A tyrosine on an exposed strand, with a tryptophan and a phenylalanine from a helix nearby, marks the binding site on this target, a host attachment protein from Bacteroidota.

Target sequence, possibly one domain of the protein: MRKNIGIWIDTKQAFIIKVTNNNHSIKKIESNIETRERVPGESKKYGRFGGQYMTFEKNKLNRRNIQTKKFFKQLLKEIINCDNVVLFGPSKMKKLFKKEIKSNMLVKDKLIGVYKSELLTENQLIAWVKDFYNKTTL

Starting binder, a 117-residue nanobody: EVQLVESGGGLVQPGRSLTLSCAASGFRSGRNYVGWYRQAPGKQRELVAAISFQKIYYADSVKGRFTISRDNAKNSIYLQMNSLRPEDTALYYCAAGVDPDPDDLYWGQGTQVTVSS

Here is the predicted structure of the unmutated complex.
């Protein structure tokens, strides 16, 4: 019996789809990564001191990096006990998470595919993952 | 440790057939990108055929003559090469990974195919 997982991932969220035999489940995990553009005027609050502007932008990058690492840590917990993982999604986030998986000795060998996919309905996400594992196991 | 070992190369006359095999070891079954690449003397390595979840790909120069297949039970990847031409002469490499990014592929050492009379 294989514990097969598909993860649809973008910057805002991930859907964890687990399939075994004829059973399935789906779970949503929010990334909580700050994604809005710089608000006009935020950097100008510090324009008198150019170094303060750079510190503000640097602090935004640091927050996003911390949020991203926290998000990936949650996702890694979901895959530690599985046999196989496939990643799909529309953005560079799947590539970033691929790197995270490959750098982790406990999970690096579980990743078996990375694919582009726009957001789908929950039923379509489940169908996509079932179709992937049906074709892969053949 | 991941290993890919190609076999089945050799010297053949034009119009003949060869089957290349790639035995994979040290990685989980079901890796969903597999491909055959080739490199002729003085040329860049080029993709010949690949299998992914959604598509089988063939280079235009081999369509209708070459067939890629895989046997997950034997953890093996095959390239059936029919109607071989002198321009098919190259070192043939098996590759596998999670996607076709060359930096993330595992590569074999290659097997030589030479087509000449």
């Amino acid at each position: 019996m294989r514990k097969n997982i598909g993860i649809w991932i973008d910057t805002k969220q991930a859907f964890i789809i687990k399939v075994t035999n004829n059973n399935h489940s789906i779970k949503k995990i929010e990334s909580n990564i700050e994604t809005r553009e710089r608000v006009p005027g935020e950097s100008k609050k510090y324009g008198r001191f150019g170094g303060q502007y750079m510190t503000f932008e640097k602090n935004k990058l640091n927050r996003r990096n911390i949020q991203t690492k926290k998000f990936f840590k949650q996702l890694l917990k979901e895959i530690i006990n599985c046999d196989n993982v496939v990643l799909f999604g529309p953005s560079k986030m799947k590539k970033l998470f691929k790197k995270e998986i490959k750098s982790n000795m406990l999970v690096k060998d579980k990743l078996i595919g990375v694919y582009k996919s726009e957001l789908l309905t929950e039923n379509q996400l489940i169908a996509w993952v079932k179709d992937f594992y049906n074709k892969t196991t053949l | 440790e991941v290993q890919l070992v190609e076999s089945g190369g050799g010297l053949v006359q034009p119009g003949r057939s060869l089957t290349l095999s790639c035995a994979a070891s040290g990685f989980r079954s079901g890796r969903n990108y597999v491909g055959w690449y080739r490199q002729a003397p003085g040329k860049q390595r080029e993709l010949v055929a690949a299998i992914s979840f959604q598509k089988i790909y063939y280079a235009d120069s081999v369509k209708g003559r070459f067939t890629i297949s895989r046997d997950n039970a034997k953890n093996s990847i095959y390239l059936q090469m029919n109607s071989l031409r002198p321009e098919d002469t190259a070192l043939y490499y098996c590759a596998a990974g999670v996607d076709p990014d060359p930096d993330d592929l595992y590569w074999g050492q290659g097997t030589q195919v030479t087509v000449s009379s």

Numbering runs sequentially along each chain, with no antibody scheme. The tyrosine is target Tyr115, which forms an aromatic patch with Trp128 and Phe132. The site also includes the target backbone from Leu111 to Val114, basic Lys98 and Lys102, and acidic Asp83 and Asp109.

Every change is made in the binder, and each variant is compared with the parent sequence, the best design so far. All structures and binding effects here are computed estimates that experiments would have to confirm.

## Variant 1

In CDR3, binder Val98 lies against target residues Leu111 to Val114 and pairs with the Val114 backbone, while binder Asp104 forms salt bridges with target Lys98 and Lys102. Do V98P and D104E hurt binding?

Result: Yes, predicted binding is far worse, and no reliable binding pose emerges. Proline lacks a backbone NH and may disrupt the pairing, though its effect is not isolated.

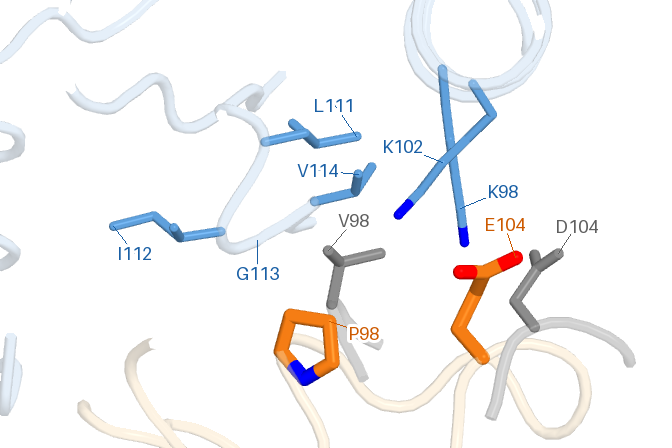
V98P and D104E near target Lys98, Lys102 and Val114, with old side chains gray, new ones orange and target residues blue. Throughout, dashed lines are the polar contacts of just the one model drawn; only those that persist from model to model count as bonds in the text.

## Variant 2

In CDR1, binder Gly30 grazes target Ile112 and Thr136, and binder Arg31 hydrogen-bonds to the target Leu111 backbone. CDR2's Phe53 rests on the aromatic patch. How does a variant with G30F, R31Y and F53V compare?

Result: It falls far short in predicted affinity and cannot be placed reliably. Valine may cover too little of the patch, or the new rings may crowd CDR1.

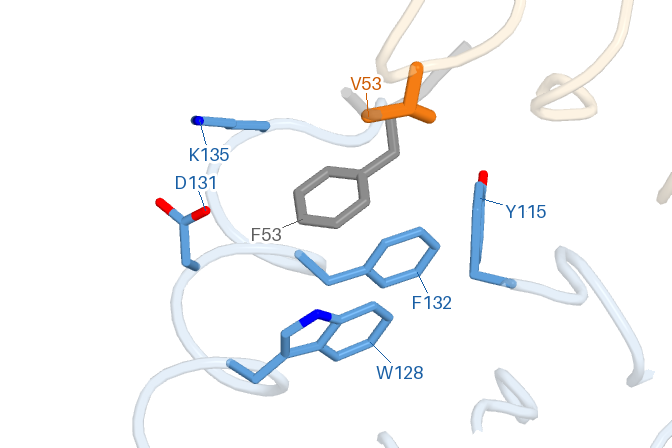
F53V beside target Tyr115, Trp128 and Phe132.

## Variant 3

In CDR1, binder Asn32 pairs backbones with target Ile112, touches Phe132 and hydrogen-bonds to Thr136. In CDR2, Ser52 and Gln54 only brush target Tyr115 and Trp128, respectively. Are N32S, S52D and Q54Y an improvement?

Result: Yes, a predicted improvement, and all three carry forward. Binder Ser32 keeps the backbone pairing, and both it and Asp52 touch and hydrogen-bond to target Tyr115, which may explain the gain. Binder Tyr54 stays peripheral, while Ser29 and framework Asn72 gain hydrogen bonds to target Asn84 and the Thr137 backbone, respectively.

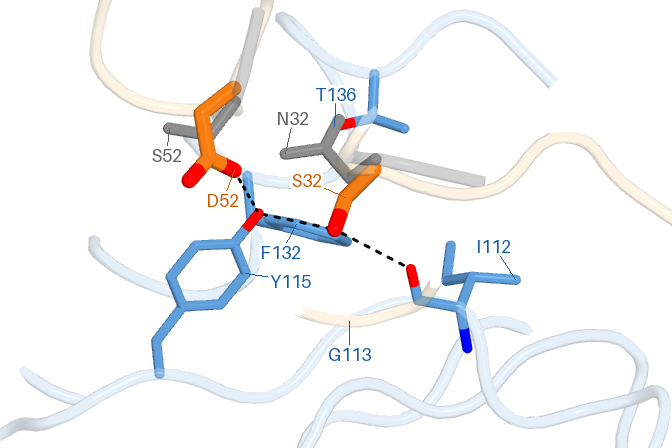
N32S and S52D with target Ile112, Tyr115 and Phe132.

## Variant 4

Binder Asp52 now bonds to target Tyr115, and CDR3's Gly97 just reaches target Ile112. Do D52E and G97Y compromise binding?

Result: Yes, modelled binding is severely compromised, with no dependable pose. Glutamate may overreach, or tyrosine may not fit where glycine does.

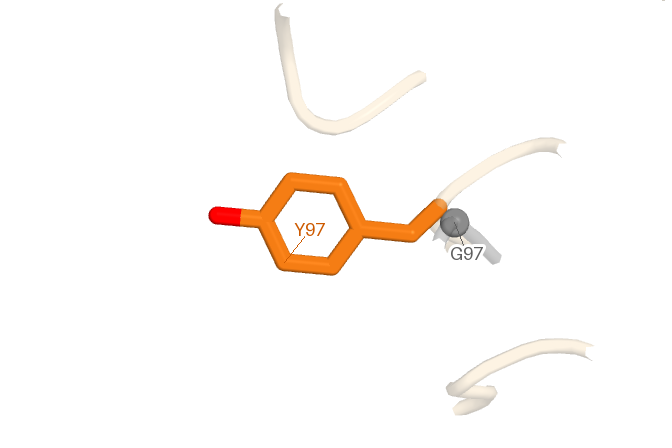
G97Y overlaid on the parent's pose, with no target residue near enough to draw.

## Variant 5

Binder Ser29 hydrogen-bonds to target Asn84. In CDR3, Asp99 and Asp104 form salt bridges with target Lys98, the latter also with Lys102. Do S29G, D99E and D104N weaken binding?

Result: Yes, predicted binding drops sharply and the pose is uncertain. Losing a hydroxyl and a charge while shifting another carboxylate plausibly loosens both loops.

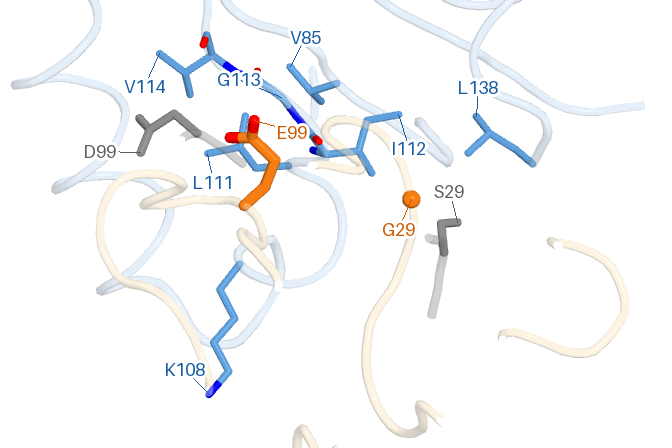
S29G and D99E overlaid on the parent's pose, near target Lys108, Ile112 and Val114.

## Variant 6

Binder Asp52 contacts target Tyr115, binder Val98 follows the target backbone, and binder Asp99 pairs with target Lys98. What do D52V, V98W and D99F do to binding?

Result: Decline. The predicted loss is large, leaving no credible complex. These hydrophobic side chains cannot replace the polar bonds, and tryptophan may be too bulky.

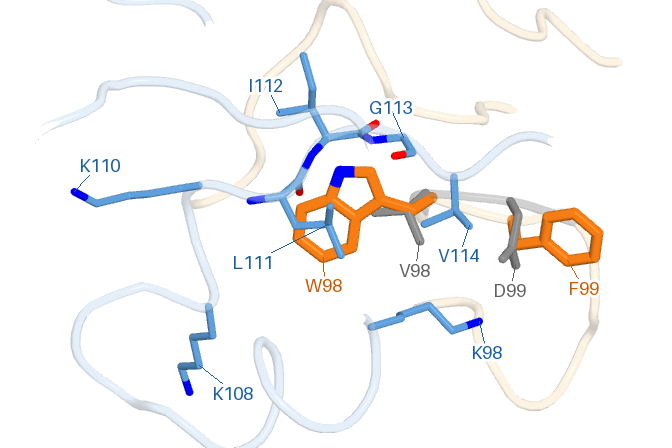
V98W and D99F overlaid on the parent's pose, near target Lys98, Leu111 and Val114.

## Variant 7

Binder Asp52 and Phe53 sit together at the aromatic patch, both touching target Tyr115. Do D52G and F53I hurt binding?

Result: Yes, they are predicted to hurt it badly, and no settled pose emerges. Glycine may loosen CDR2, while isoleucine lacks a flat ring to lay on the patch.

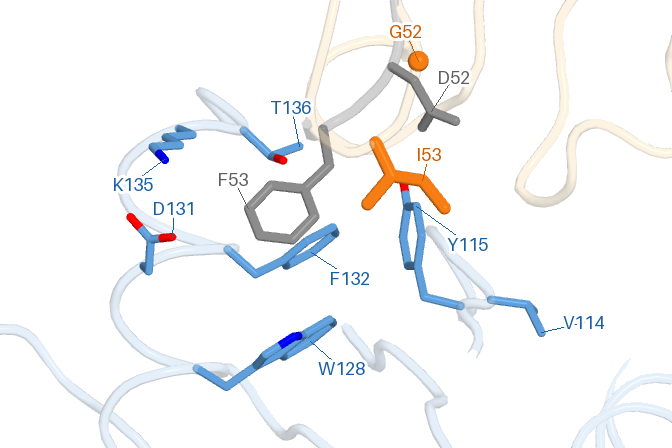
F53I and D52G overlaid on the parent's pose, near target Tyr115, Trp128 and Phe132.

## Variant 8

In CDR1, binder Arg28 forms a salt bridge with target Asp83 and leans on Asp109. Binder Asp52 and Asp104 engage target Tyr115 and the lysine pair, respectively. How does a variant with R28K, D52A and D104E compare?

Result: It falls far below the parent sequence in computed affinity, with no trustworthy pose. Two changes keep their charge, so altered reach may matter, as may the trimming of binder position 52.

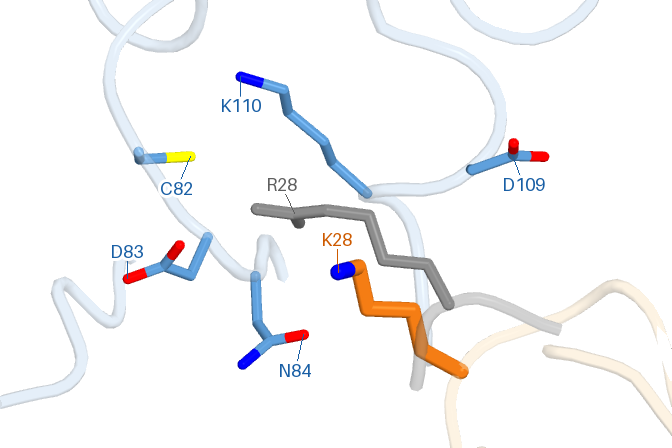
R28K overlaid on the parent's pose, near target Asp83, Asn84 and Asp109.

## Variant 9

Binder Ser29, Asp52 and Val98 hydrogen-bond to target Asn84, Tyr115 and Val114, respectively. Are S29Q, D52W and V98I an improvement?

Result: No, a predicted step backward. Binder Gln29 bonds to target Arg2 and the Thr136 backbone, binder Ile98 keeps the backbone pairing, and binder Asp101 gains a salt bridge with target Lys98. However, binder Trp52 touches target Tyr115 without a hydrogen bond, and binder Arg28 and Arg31 lose contacts with target Asp109 and Leu111. The losses may outweigh the gains.

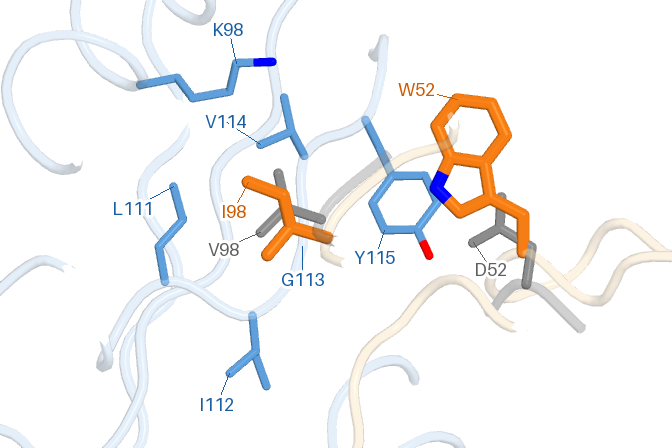
V98I and D52W with target Lys98, Val114 and Tyr115.

## Variant 10

Binder Ser32 bonds to target Ile112 and Tyr115, while binder Asp52 and Phe53 meet the aromatic patch. Do S32Y, D52I and F53L compromise binding?

Result: Yes, heavily in the prediction, which finds no convincing pose. Tyrosine may overfill the serine's space just as CDR2 loses a ring and a hydrogen bond.

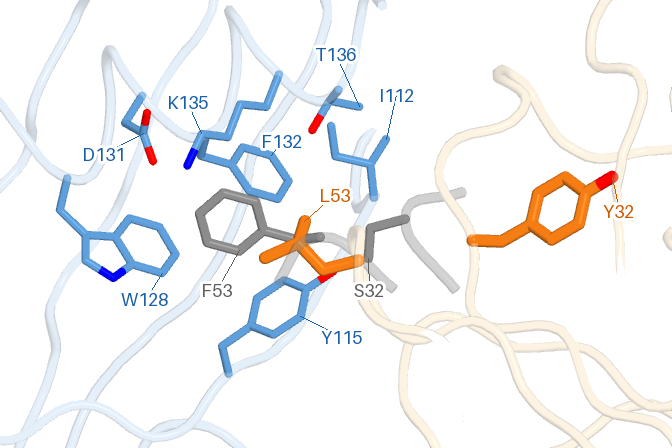
F53L and S32Y with target Ile112, Tyr115, Trp128 and Phe132.

## Variant 11

Binder Ser29 bonds to target Asn84, and binder Tyr54 skims target Trp128. Do S29H and Y54H weaken binding?

Result: Yes, modelled binding is weaker. Binder His29 keeps the bond to target Asn84, but binder His54 makes no lasting contact and Arg31 releases the target Leu111 backbone. These small differences do not clearly explain the decline.

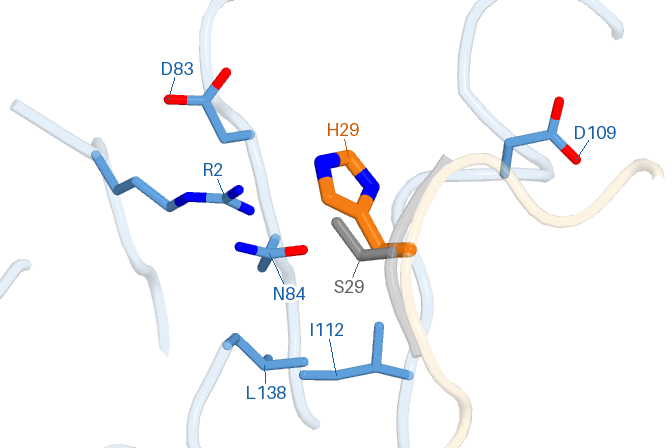
S29H beside target Arg2, Asp83, Asn84 and Asp109.

## Variant 12

Binder Ser29 bonds to target Asn84, while binder Arg31 and Ser32 bond to the target backbone at Leu111 and Ile112. What verdict describes the effect of S29N, R31F and S32D?

Result: Decline. The computed drop is steep, and the binder's placement is unresolved. One possible cost is burying aspartate's charge beside the target backbone and Phe132.

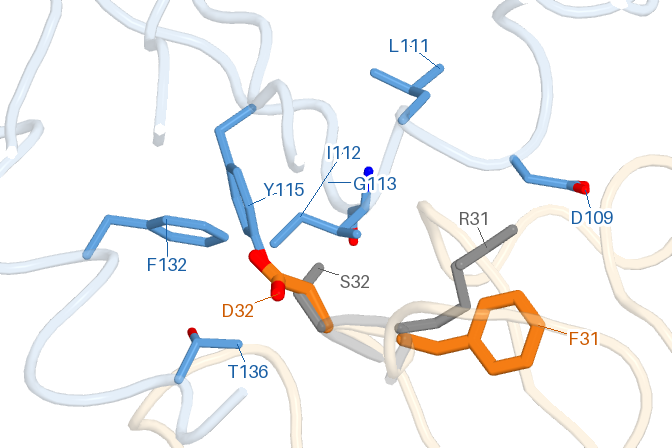
S32D and R31F overlaid on the parent's pose, near target Leu111, Ile112 and Tyr115.

## Variant 13

Binder Ser32 nestles against target Tyr115 and Phe132, binder Tyr54 brushes target Trp128, and binder Asp99 pairs with target Lys98. Do S32T, Y54P and D99G hurt binding?

Result: Yes, expected binding is much weaker, without a reliable pose. Threonine's extra methyl, proline's constrained backbone and the missing salt bridge could each contribute.

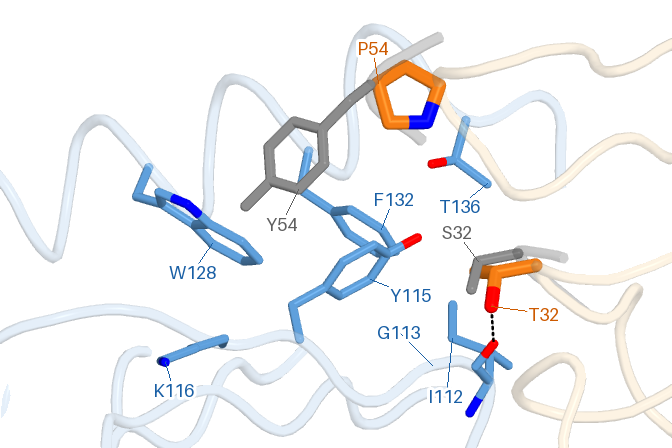
S32T and Y54P with target Ile112, Tyr115 and Trp128.

## Variant 14

Binder Arg31 bonds to the target Leu111 backbone and touches Ile112. Binder Tyr57 in CDR2 and Pro102 in CDR3 make no consistent contact. How does a variant with R31V, Y57K and P102E compare?

Result: It far outperforms the parent sequence in predicted affinity, and all three changes carry forward. Direct contacts do not explain this: binder Val31 only grazes target Ile112, and binder Lys57 and Glu102 stay unengaged.

The loops may instead settle differently. Binder Tyr54 gains a hydrogen bond to the target Lys116 backbone, and binder Val98 and Asp104 press against target Lys98, although binder Asp52 and Asn72 lose their hydrogen bonds.

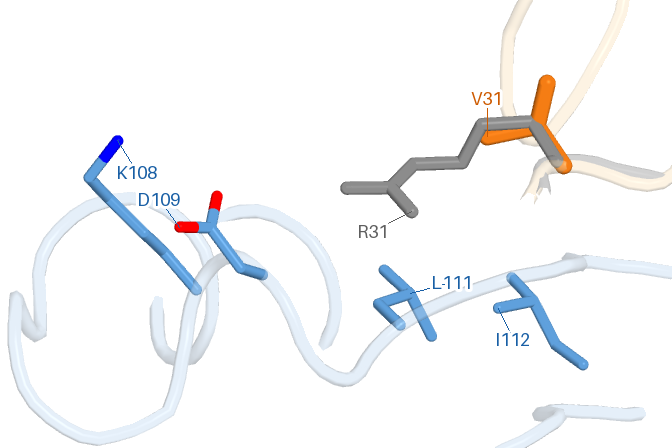
R31V near target Asp109, Leu111 and Ile112.

## Variant 15

Binder Arg28 pairs with target Asp83, and binder Val31 skims target Ile112. Binder Tyr54 now lies against target Tyr115 and Trp128, bonding to Trp128 and the Lys116 backbone. Are R28K, V31A and Y54E an improvement?

Result: No, a large predicted step backward. Binder Lys28 and Ala31 make only glancing contact, and binder Asp52 and Phe53 lose interactions with target Tyr115. Binder Glu54 sits near target Asp131, so charge repulsion may compound the loss of the ring.

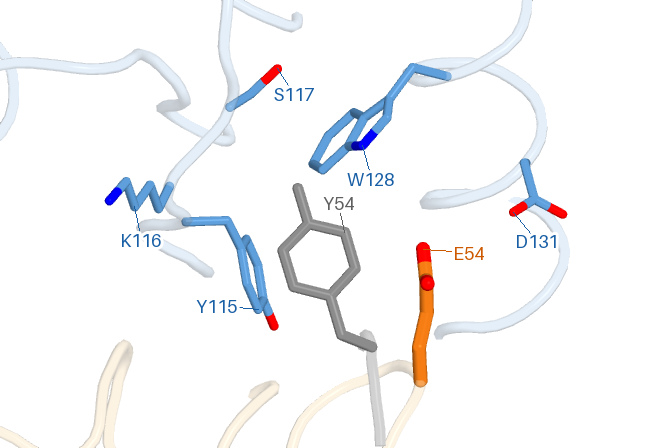
Y54E with target Tyr115, Lys116, Trp128 and Asp131.

## Variant 16

Binder Arg28 touches target Asp83 and Asp109, while binder Phe53 covers the aromatic patch and reaches target Asp131 and Lys135. Do R28K and F53Y compromise binding?

Result: They don't; they strengthen predicted binding, and both carry forward. Binder Lys28 moves the salt bridge to target Asp109, whose backbone gains a bond from binder Ser29. Binder Tyr53 keeps the aromatic contacts and hydrogen-bonds to target Asp131. Either change could drive the gain, and R28K's presence in variants 8 and 15 suggests that the accompanying changes matter.

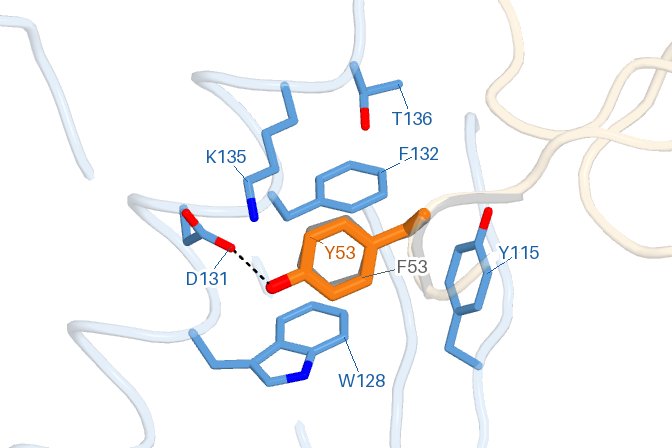
F53Y with target Tyr115, Trp128, Asp131 and Phe132.

## Variant 17

Binder Val31 grazes target Ile112 and Leu138, binder Asp52 touches target Tyr115, and binder Val98 fits against target Lys98 and Leu111 to Val114. Do V31Y, D52T and V98W weaken binding?

Result: Yes, computed binding is far weaker, with no well-defined pose. As in variant 6, tryptophan may obstruct the backbone pairing, though neither variant isolates it.

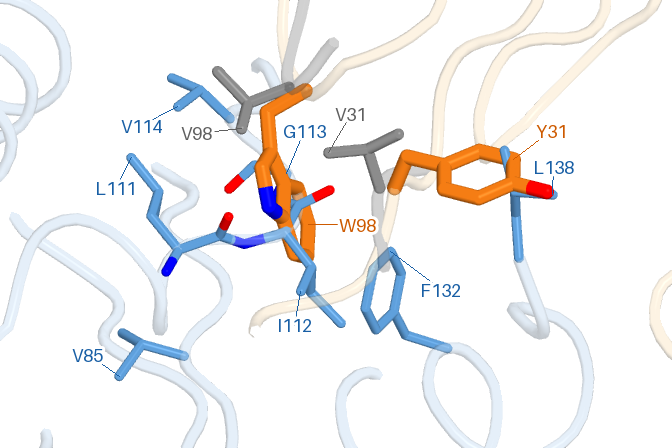
V98W and V31Y overlaid on the parent's pose, near target Ile112, Val114 and Leu138.

## What this target wants

The best design is variant 16, predicted to bind far better than the start and modelled in a confident pose. It carries R28K, R31V, N32S, S52D, F53Y, Q54Y, Y57K and P102E.

Final sequence: EVQLVESGGGLVQPGRSLTLSCAASGFKSGVSYVGWYRQAPGKQRELVAAIDYYKIKYADSVKGRFTISRDNAKNSIYLQMNSLRPEDTALYYCAAGVDPDEDDLYWGQGTQVTVSS

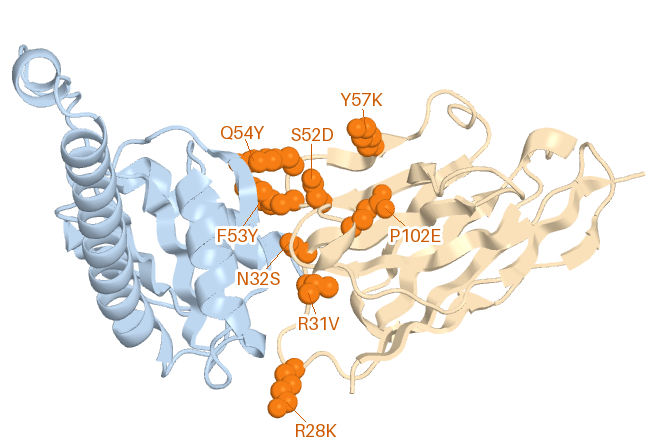
The final complex, with the target pale blue, the binder pale orange and side chains that differ from the start as orange spheres.

The predictions favor a binder that surrounds target Tyr115, with a small serine at binder position 32, aspartate at 52, and tyrosines at 53 and 54 that combine ring packing with hydrogen bonds. Binder Ser32 and a compact Val98 also pair with the target backbone at Ile112 and Val114.

Around this core, they favor complementary polar groups: binder Lys28 facing target Asp109, binder Ser29 facing target Asn84, and binder Asp99 and Asp104 facing target Lys98. Binder Val31, Lys57 and Glu102 help as a set, apparently indirectly.

In the binder, they disfavor proline or tryptophan at 98, bulk or charge at 32, aliphatic side chains at 53, an acid at 54, and altering the aspartates at 99 and 104. Because every variant combines changes, each of these preferences remains an inference.